Q: The target is a right-handed beta helix domain-containing protein from Tetrasphaera: MMTVKNNILLHNNHNRIGVFDNTVRGGIQVAGNDSPAIRLRNNTVGHNMALRNNDVKIAFVAKNNTIGGQGQCFGNDIAPTGSGNTAGGGLTGQCTNLD

The starting nanobody, numbered sequentially along its chain, is: QVQLVESGGGLVQAGDSLRLSCAASGRTSSLKIVAWFRQAPGKEREFVAAIWLLFEYPYYADSVRGRFTISKDNAKNTVNLRMNSLKSEDTAIYYCAASVRNILTHRRRPEKYDYWGQGTQVTVSS

Predicted structure:
């Protein structure tokens, strides 16, 4: 049984961000956040997963995400760590080593 | 436990269009990606297009982008390849292939596919 969302948009947050076990027809955008931690695990994304311009203090992790389009990571204070990410359109920017 | 059967091949002139169909039977719910490959005489089998079944997201080889369209027909449970503006270079045996894994970045590698059809001939004359 698959729970399908259109998009996940997380902007201008100051608290911990966890994006886990989602099925998303559109995209995931996590942008402009000032957070202690951002973690994205086990998501299935129809289009792009974009992690842009985040200030992350403790932990920035992307693991086991399946992306139809691109994984885009740009302008973040630190690069995400992780593994097991698959993007049909490629992992770009600060995300190139996360496969 | 999955069988793939291609149809729709034939002899056409350059500039013509043709529609190939891949009919799947058996335990088809396990399939994650379906692709078309082609093989011309004396050449290796090459990737043409694939569709990620979950979201019906298409991928194309550069040589066919803009001319070919891969799609799923849910009513007929087929994956179709509409080939427009055909060229003599498109002459090949076209094979349908399917994988039970999300092999999105490895979609061009024939050895990653679990099931194969027997192929259908497409011949494009000048």
């Amino acid at each position: 049984m698959m729970t399908v969302k259109n998009n996940i948009l997380l902007h201008n947050n100051h608290n911990r961000i966890g994006v886990f076990d989602n099925t998303v027809r559109g995209g995931i955008q996590v942008a402009g956040n000032d957070s202690p931690a951002i973690r994205l695990r086990n998501n299935t994304v129809g289009h792009n997963m974009a992690l842009r311009n985040n200030d992350v203090k403790i932990a920035f992790v992307a693991k086991n995400n399946t992306i139809g389009g691109q994984g885009q990571c740009f302008g973040n204070d630190i690069a995400p760590t992780g593994s097991g990410n698959t993007a049909g359109g490629g992992l770009t920017g600060q995300c190139t080593n996360l496969d | 436990q999955v069988q793939l059967v291609e149809s729709g091949g034939g002899l056409v002139q350059a500039g013509d269009s043709l529609r190939l169909s891949c009919a799947a039977s058996g335990r088809t719910s396990s399939l994650k990606i379906v692709a078309w490959f082609r093989q011309a005489p004396g050449k290796e089998r090459e990737f043409v297009a694939a569709i990620w079944l979950l979201f019906e997201y298409p991928y194309y080889a550069d040589s066919v982008r803009g001319r070919f369209t891969i799609s799923k027909d849910n009513a007929k449970n087929t994956v179709n390849l509409r080939m427009n503006s055909l060229k003599s270079e498109d002459t090949a045996i076209y094979y349908c292939a399917a994988s039970v894994r999300n092999i999105l970045t490895h979609r061009r590698r024939p050895e990653k596919y679990d099931y194969w059809g027997q192929g259908t001939q497409v011949t494009v004359s000048s």

A: All structures and binding outcomes here are computed predictions, not laboratory measurements.

Q: What does Leu54→Met do in the nanobody's CDR2?

A: It is predicted to be tolerated, with no real change. Leucine only grazes the target's Thr44, while the longer methionine rests against it. That contact seems to add little, and Leu54 stays.

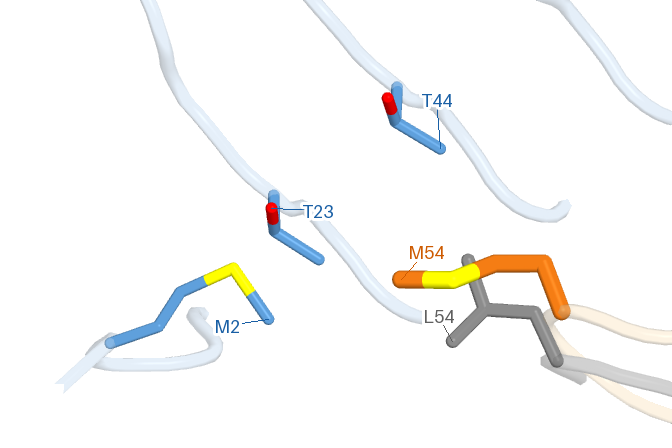
Leu54→Met near target Thr23 and Thr44, with the old side chain gray, the new one orange and the target blue. Throughout, dashed lines are the polar contacts of just the one model drawn; the description keeps to bonds found in a majority of the models.

Q: What about Tyr59→Phe, also in CDR2?

A: This variant is predicted to bind more weakly. Tyr59 hydrogen-bonds to the backbone of target Gly68 and lies against Gly88. Phenylalanine keeps the ring but lacks the hydroxyl, and no reliable pose emerges, suggesting that the bond helps seat the nanobody.

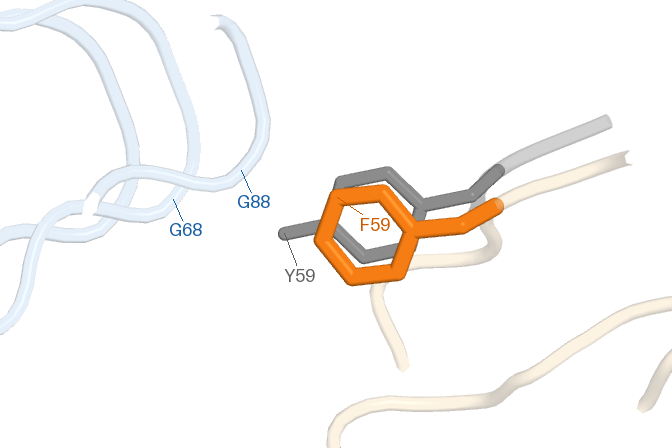
Tyr59→Phe beside target Gly68 and Gly88.

Q: Suppose Trp52→Thr, Tyr57→Asn and Tyr59→Gln in CDR2 join Arg107→Asn in CDR3?

A: The set is predicted to be severely damaging. Trp52 normally covers target Thr44, Val45, Thr66 and Gly68, and both tyrosines touch Gly68. Arg107 hydrogen-bonds to the target's Gly88 backbone. The smaller polar replacements probably cover too little surface, but the pose is uncertain and no single swap can be blamed.

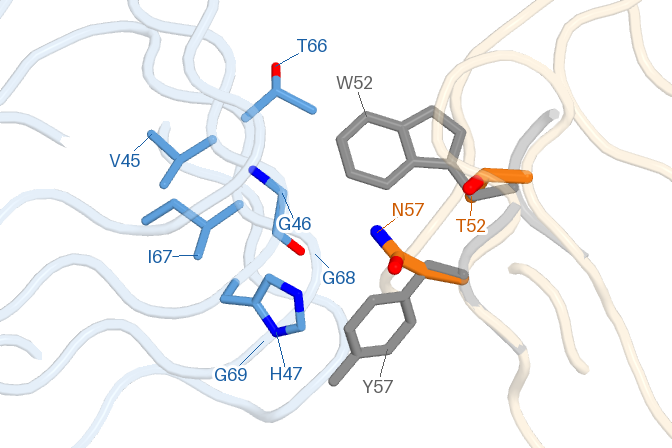
Trp52→Thr and Tyr57→Asn, laid onto the earlier pose near target Val45, Thr66 and Gly68.

Q: And Trp52→Lys, Leu54→Lys, Tyr57→Leu and, in CDR3, Leu104→Gln?

A: Binding is predicted to be far weaker, with no dependable pose. Trp52's broad ring goes, as do Tyr57's contact with target Gly68 and Leu104's with Thr86. Lysines may suit this uncharged patch poorly, though the swaps cannot be separated.

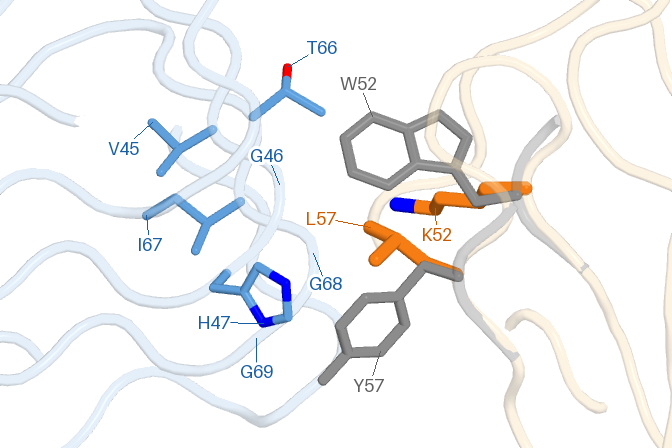
Trp52→Lys and Tyr57→Leu, superimposed on the earlier pose near target Val45, Thr66 and Gly68.

Q: How does Tyr57→Ile fare alone?

A: It is predicted to be advantageous and becomes the best design so far. Tyrosine lay against target Gly68, whereas isoleucine meets Gly46. In CDR3, Leu104's backbone gains a hydrogen bond to target Thr86, and Thr105 gains one to the Ala87 backbone. The benefit may therefore come from how the whole nanobody settles.

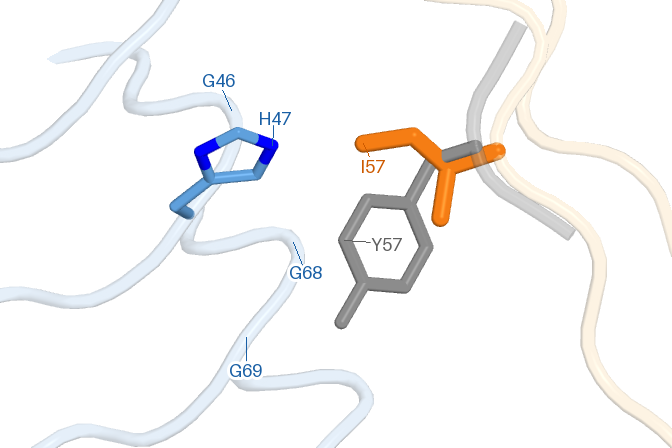
Tyr57→Ile beside target Gly46 and Gly68.

Q: With Ile57 in place, what does Phe55→Gln do in CDR2?

A: It is predicted to be highly damaging. Phe55 nestles against target Val24, Arg25 and Gly46, and with glutamine no convincing pose is found. A flexible amide probably cannot replace a flat, nonpolar ring there.

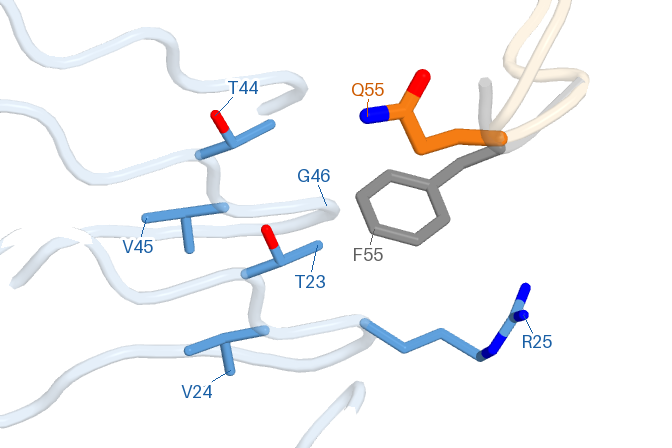
Phe55→Gln, laid onto the earlier pose near target Val24, Arg25 and Gly46.

Q: What of Ile103→Asn with Thr105→Ser, both in CDR3?

A: The pair is predicted to bind more tightly, and both swaps carry forward. Asn103, like isoleucine, only brushes target Thr86. Ser105 preserves threonine's hydrogen bonds to Thr86 and the Ala87 backbone, and also fits against Thr86. Dropping a methyl group may allow a closer approach, but either swap could account for the gain.

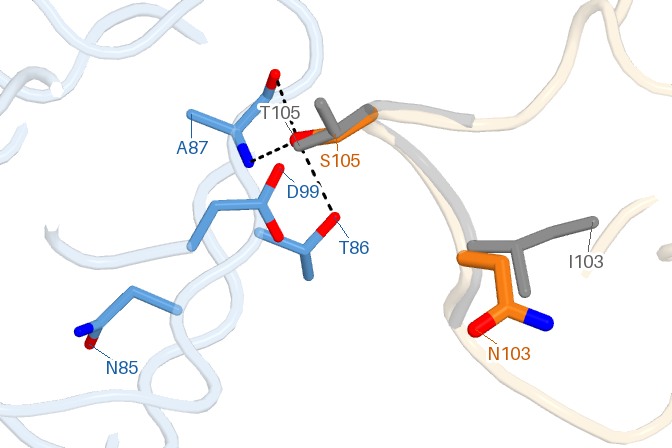
Thr105→Ser and Ile103→Asn near target Thr86 and Ala87.

Q: How about Tyr59→Trp, Asn102→Arg, Leu104→Ile and Ser105→Lys?

A: Much weaker binding is predicted. Trp59 loses tyrosine's hold on target Gly68 and Gly88. Ile104 touches Thr66 and Gly88 but lacks leucine's backbone bond to Thr86, and Lys105 trades serine's hydrogen bonds for a salt bridge with target Asp99. Asn102 simply rested on Thr66, whereas arginine hydrogen-bonds to it and to the target's Asn65 and Gly84 backbones. These new contacts, and others made by Phe55, apparently cannot offset the losses.

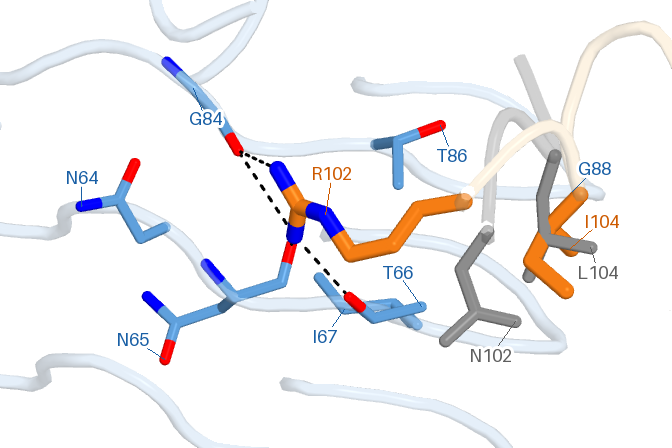
Leu104→Ile and Asn102→Arg near target Asn65, Thr66, Gly84 and Thr86.

Q: What happens with Phe55→Asn and Tyr59→Ser?

A: Together they are predicted to be very damaging, and the pose becomes unreliable. Short polar side chains probably cannot fill Phe55's place against target Val24, Arg25 and Gly46, or match Tyr59's reach to Gly68.

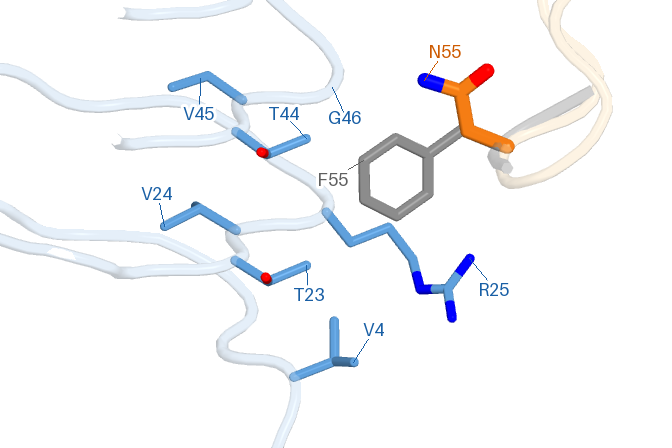
Phe55→Asn, overlaid on the earlier pose near target Val24, Arg25 and Gly46.

Q: And Val34→Pro in CDR1 with Leu54→Pro?

A: This variant is predicted to bind more weakly. Position 34 stays clear of the target, and position 54 still just skims Thr44. Trp52 gains contact with target Ile67, and Phe55 with Thr44 and Val45, so contacts do not explain the decline. Proline may strain the nanobody's backbone.

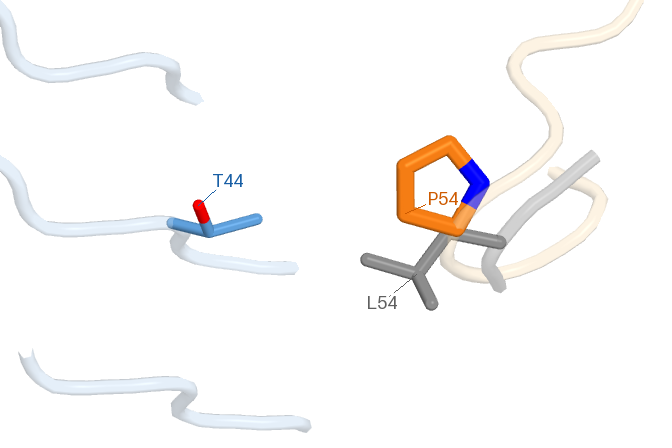
Leu54→Pro beside target Thr44.

Q: What about Tyr59→His with Leu104→Tyr?

A: The prediction is far weaker binding, without a trustworthy pose. Histidine may be too short to reproduce Tyr59's bond to target Gly68. A bulky ring at 104 may disturb that position's backbone bond to target Thr86. Their separate effects are unknown.

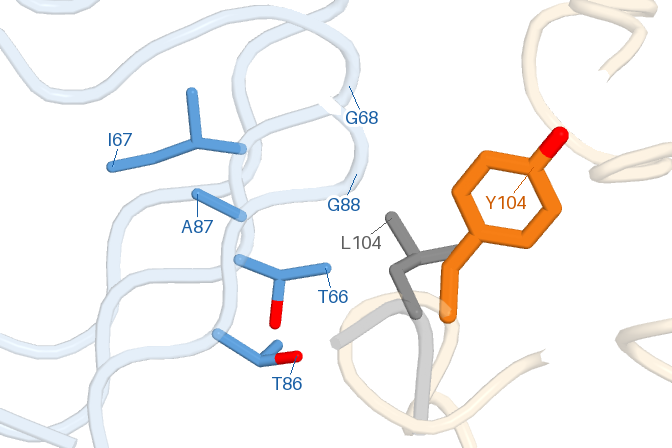
Leu104→Tyr, placed on the earlier pose near target Thr66, Thr86 and Ala87.

Q: What does Leu104→His do by itself?

A: It is predicted to be strongly damaging. Histidine keeps the backbone hydrogen bond to target Thr86 and adds contact with Thr86 and Ala87, so the contacts offer no clear explanation. Leucine's shape and nonpolar character may simply fit better.

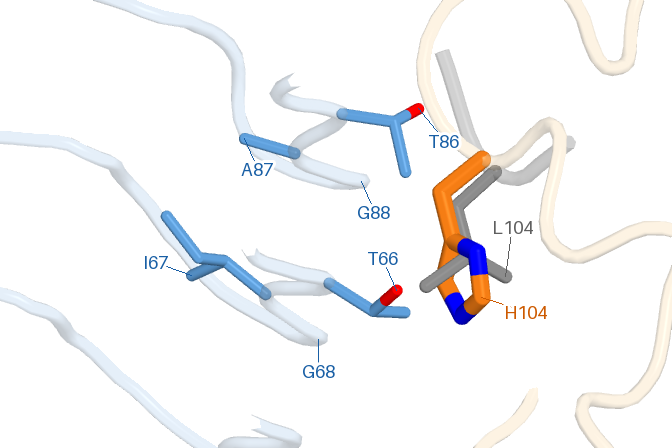
Leu104→His beside target Thr66, Thr86 and Ala87.

Q: Suppose Ile57→Arg comes with Arg101→Gly, Arg107→Leu and Lys112→Ala in CDR3?

A: The combination is predicted to be advantageous, making it the best design so far. Where isoleucine touched target Gly46, Arg57 lies against Gly68 and hydrogen-bonds to its backbone, a natural partner for arginine's donor groups. Leu107 gives up arginine's bond to the target's Gly88 backbone, but the nanobody's Arg108 now supplies one. Asn103 also gains a bond to target Thr86. Positions 101 and 112 make no lasting contact before or after, and no swap can take sole credit.

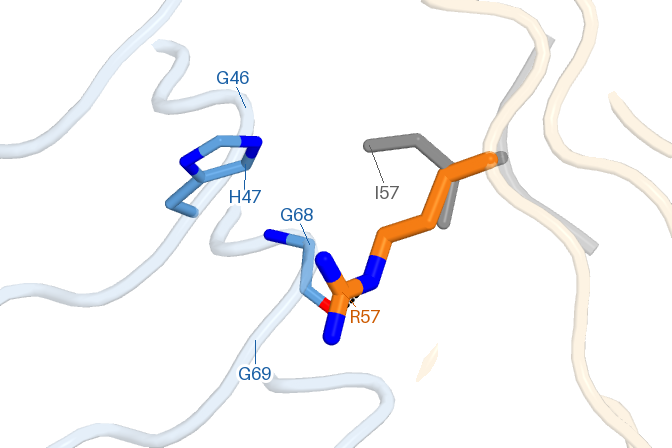
Ile57→Arg near target Gly46 and Gly68.

Q: From there, what of Arg57→Tyr, Tyr59→Ile, Asn102→Gly and Ser105→Glu?

A: That variant is predicted to bind much more weakly, and its pose is uncertain. It replaces the residues that hydrogen-bond to target Gly68, along with Asn102 against Thr66 and Ser105 against Thr86 and Ala87. Tyrosine already served at 57 in the starting design, so the other swaps may matter more.

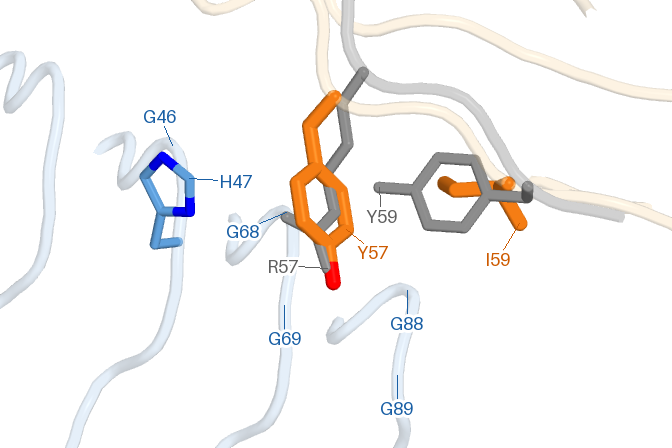
Arg57→Tyr and Tyr59→Ile near target Gly46, Gly68 and Gly88.

Q: How does Tyr59→Lys fare?

A: The swap is predicted to be severely damaging. Lysine still bonds to the target's Gly68 backbone and touches Gly88. However, Asn103 and the backbones of Leu104 and Ser105 lose their bonds to target Thr86, while Asn102's backbone gains one. A donor alone seems insufficient, and tyrosine's rigid ring may help keep CDR3 aligned.

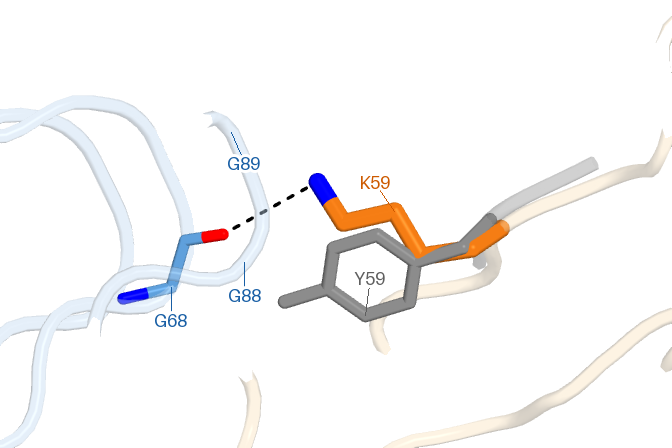
Tyr59→Lys beside target Gly68 and Gly88.

Q: And Phe55→Thr?

A: Far weaker binding is predicted. Threonine makes no stable target contact, whereas phenylalanine covers Val24, Arg25 and Gly46. As with glutamine and asparagine, a smaller polar side chain seems a poor substitute for the ring.

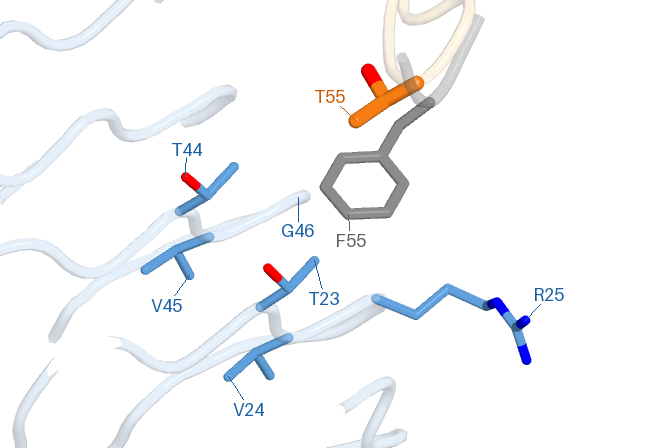
Phe55→Thr near target Val24, Arg25 and Gly46.

Q: Which design comes out best overall?

A: It carries Tyr57→Arg, Arg101→Gly, Ile103→Asn, Thr105→Ser, Arg107→Leu and Lys112→Ala. It is predicted to bind far more tightly than the starting nanobody, with a confidently modelled interface.

Its sequence is: QVQLVESGGGLVQAGDSLRLSCAASGRTSSLKIVAWFRQAPGKEREFVAAIWLLFERPYYADSVRGRFTISKDNAKNTVNLRMNSLKSEDTAIYYCAASVGNNLSHLRRPEAYDYWGQGTQVTVSS

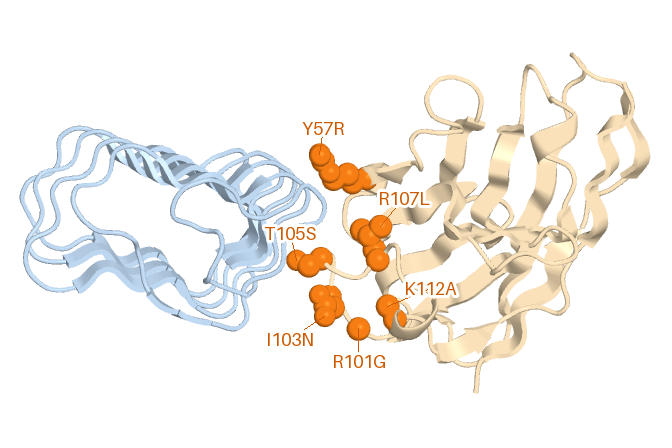
The final complex, with the target pale blue, the nanobody pale orange and side chains that differ from the start as orange spheres.

Q: What does this target want from a binder?

A: The predictions favor broad rings against its strand edges and glycine-rich loops, together with hydrogen bonds to its backbone. In CDR2, that means Phe55 on target Val24, Arg25 and Gly46, and Tyr59, with both ring and hydroxyl, at Gly68 and Gly88. Trp52 covers target Thr44, Val45, Thr66 and Gly68, though it is only ever replaced alongside other swaps. Position 57 is more permissive, accepting isoleucine or an arginine that reaches Gly68.

In CDR3, they favor a close fit along the target's Thr86 to Gly88 loop. Small polar Asn103 and Ser105 bond to Thr86, nonpolar Leu104 rests on Thr66 and Ala87, and Arg108 reaches the Gly88 backbone, while Asn102 sits against Thr66.

The predictions argue against small polar residues at 55, replacing Tyr59, histidine at 104 and paired prolines at 34 and 54. They also disfavor combinations with a long charged residue at 105, and new contacts that come at the cost of the hydrogen bonds around target Thr86.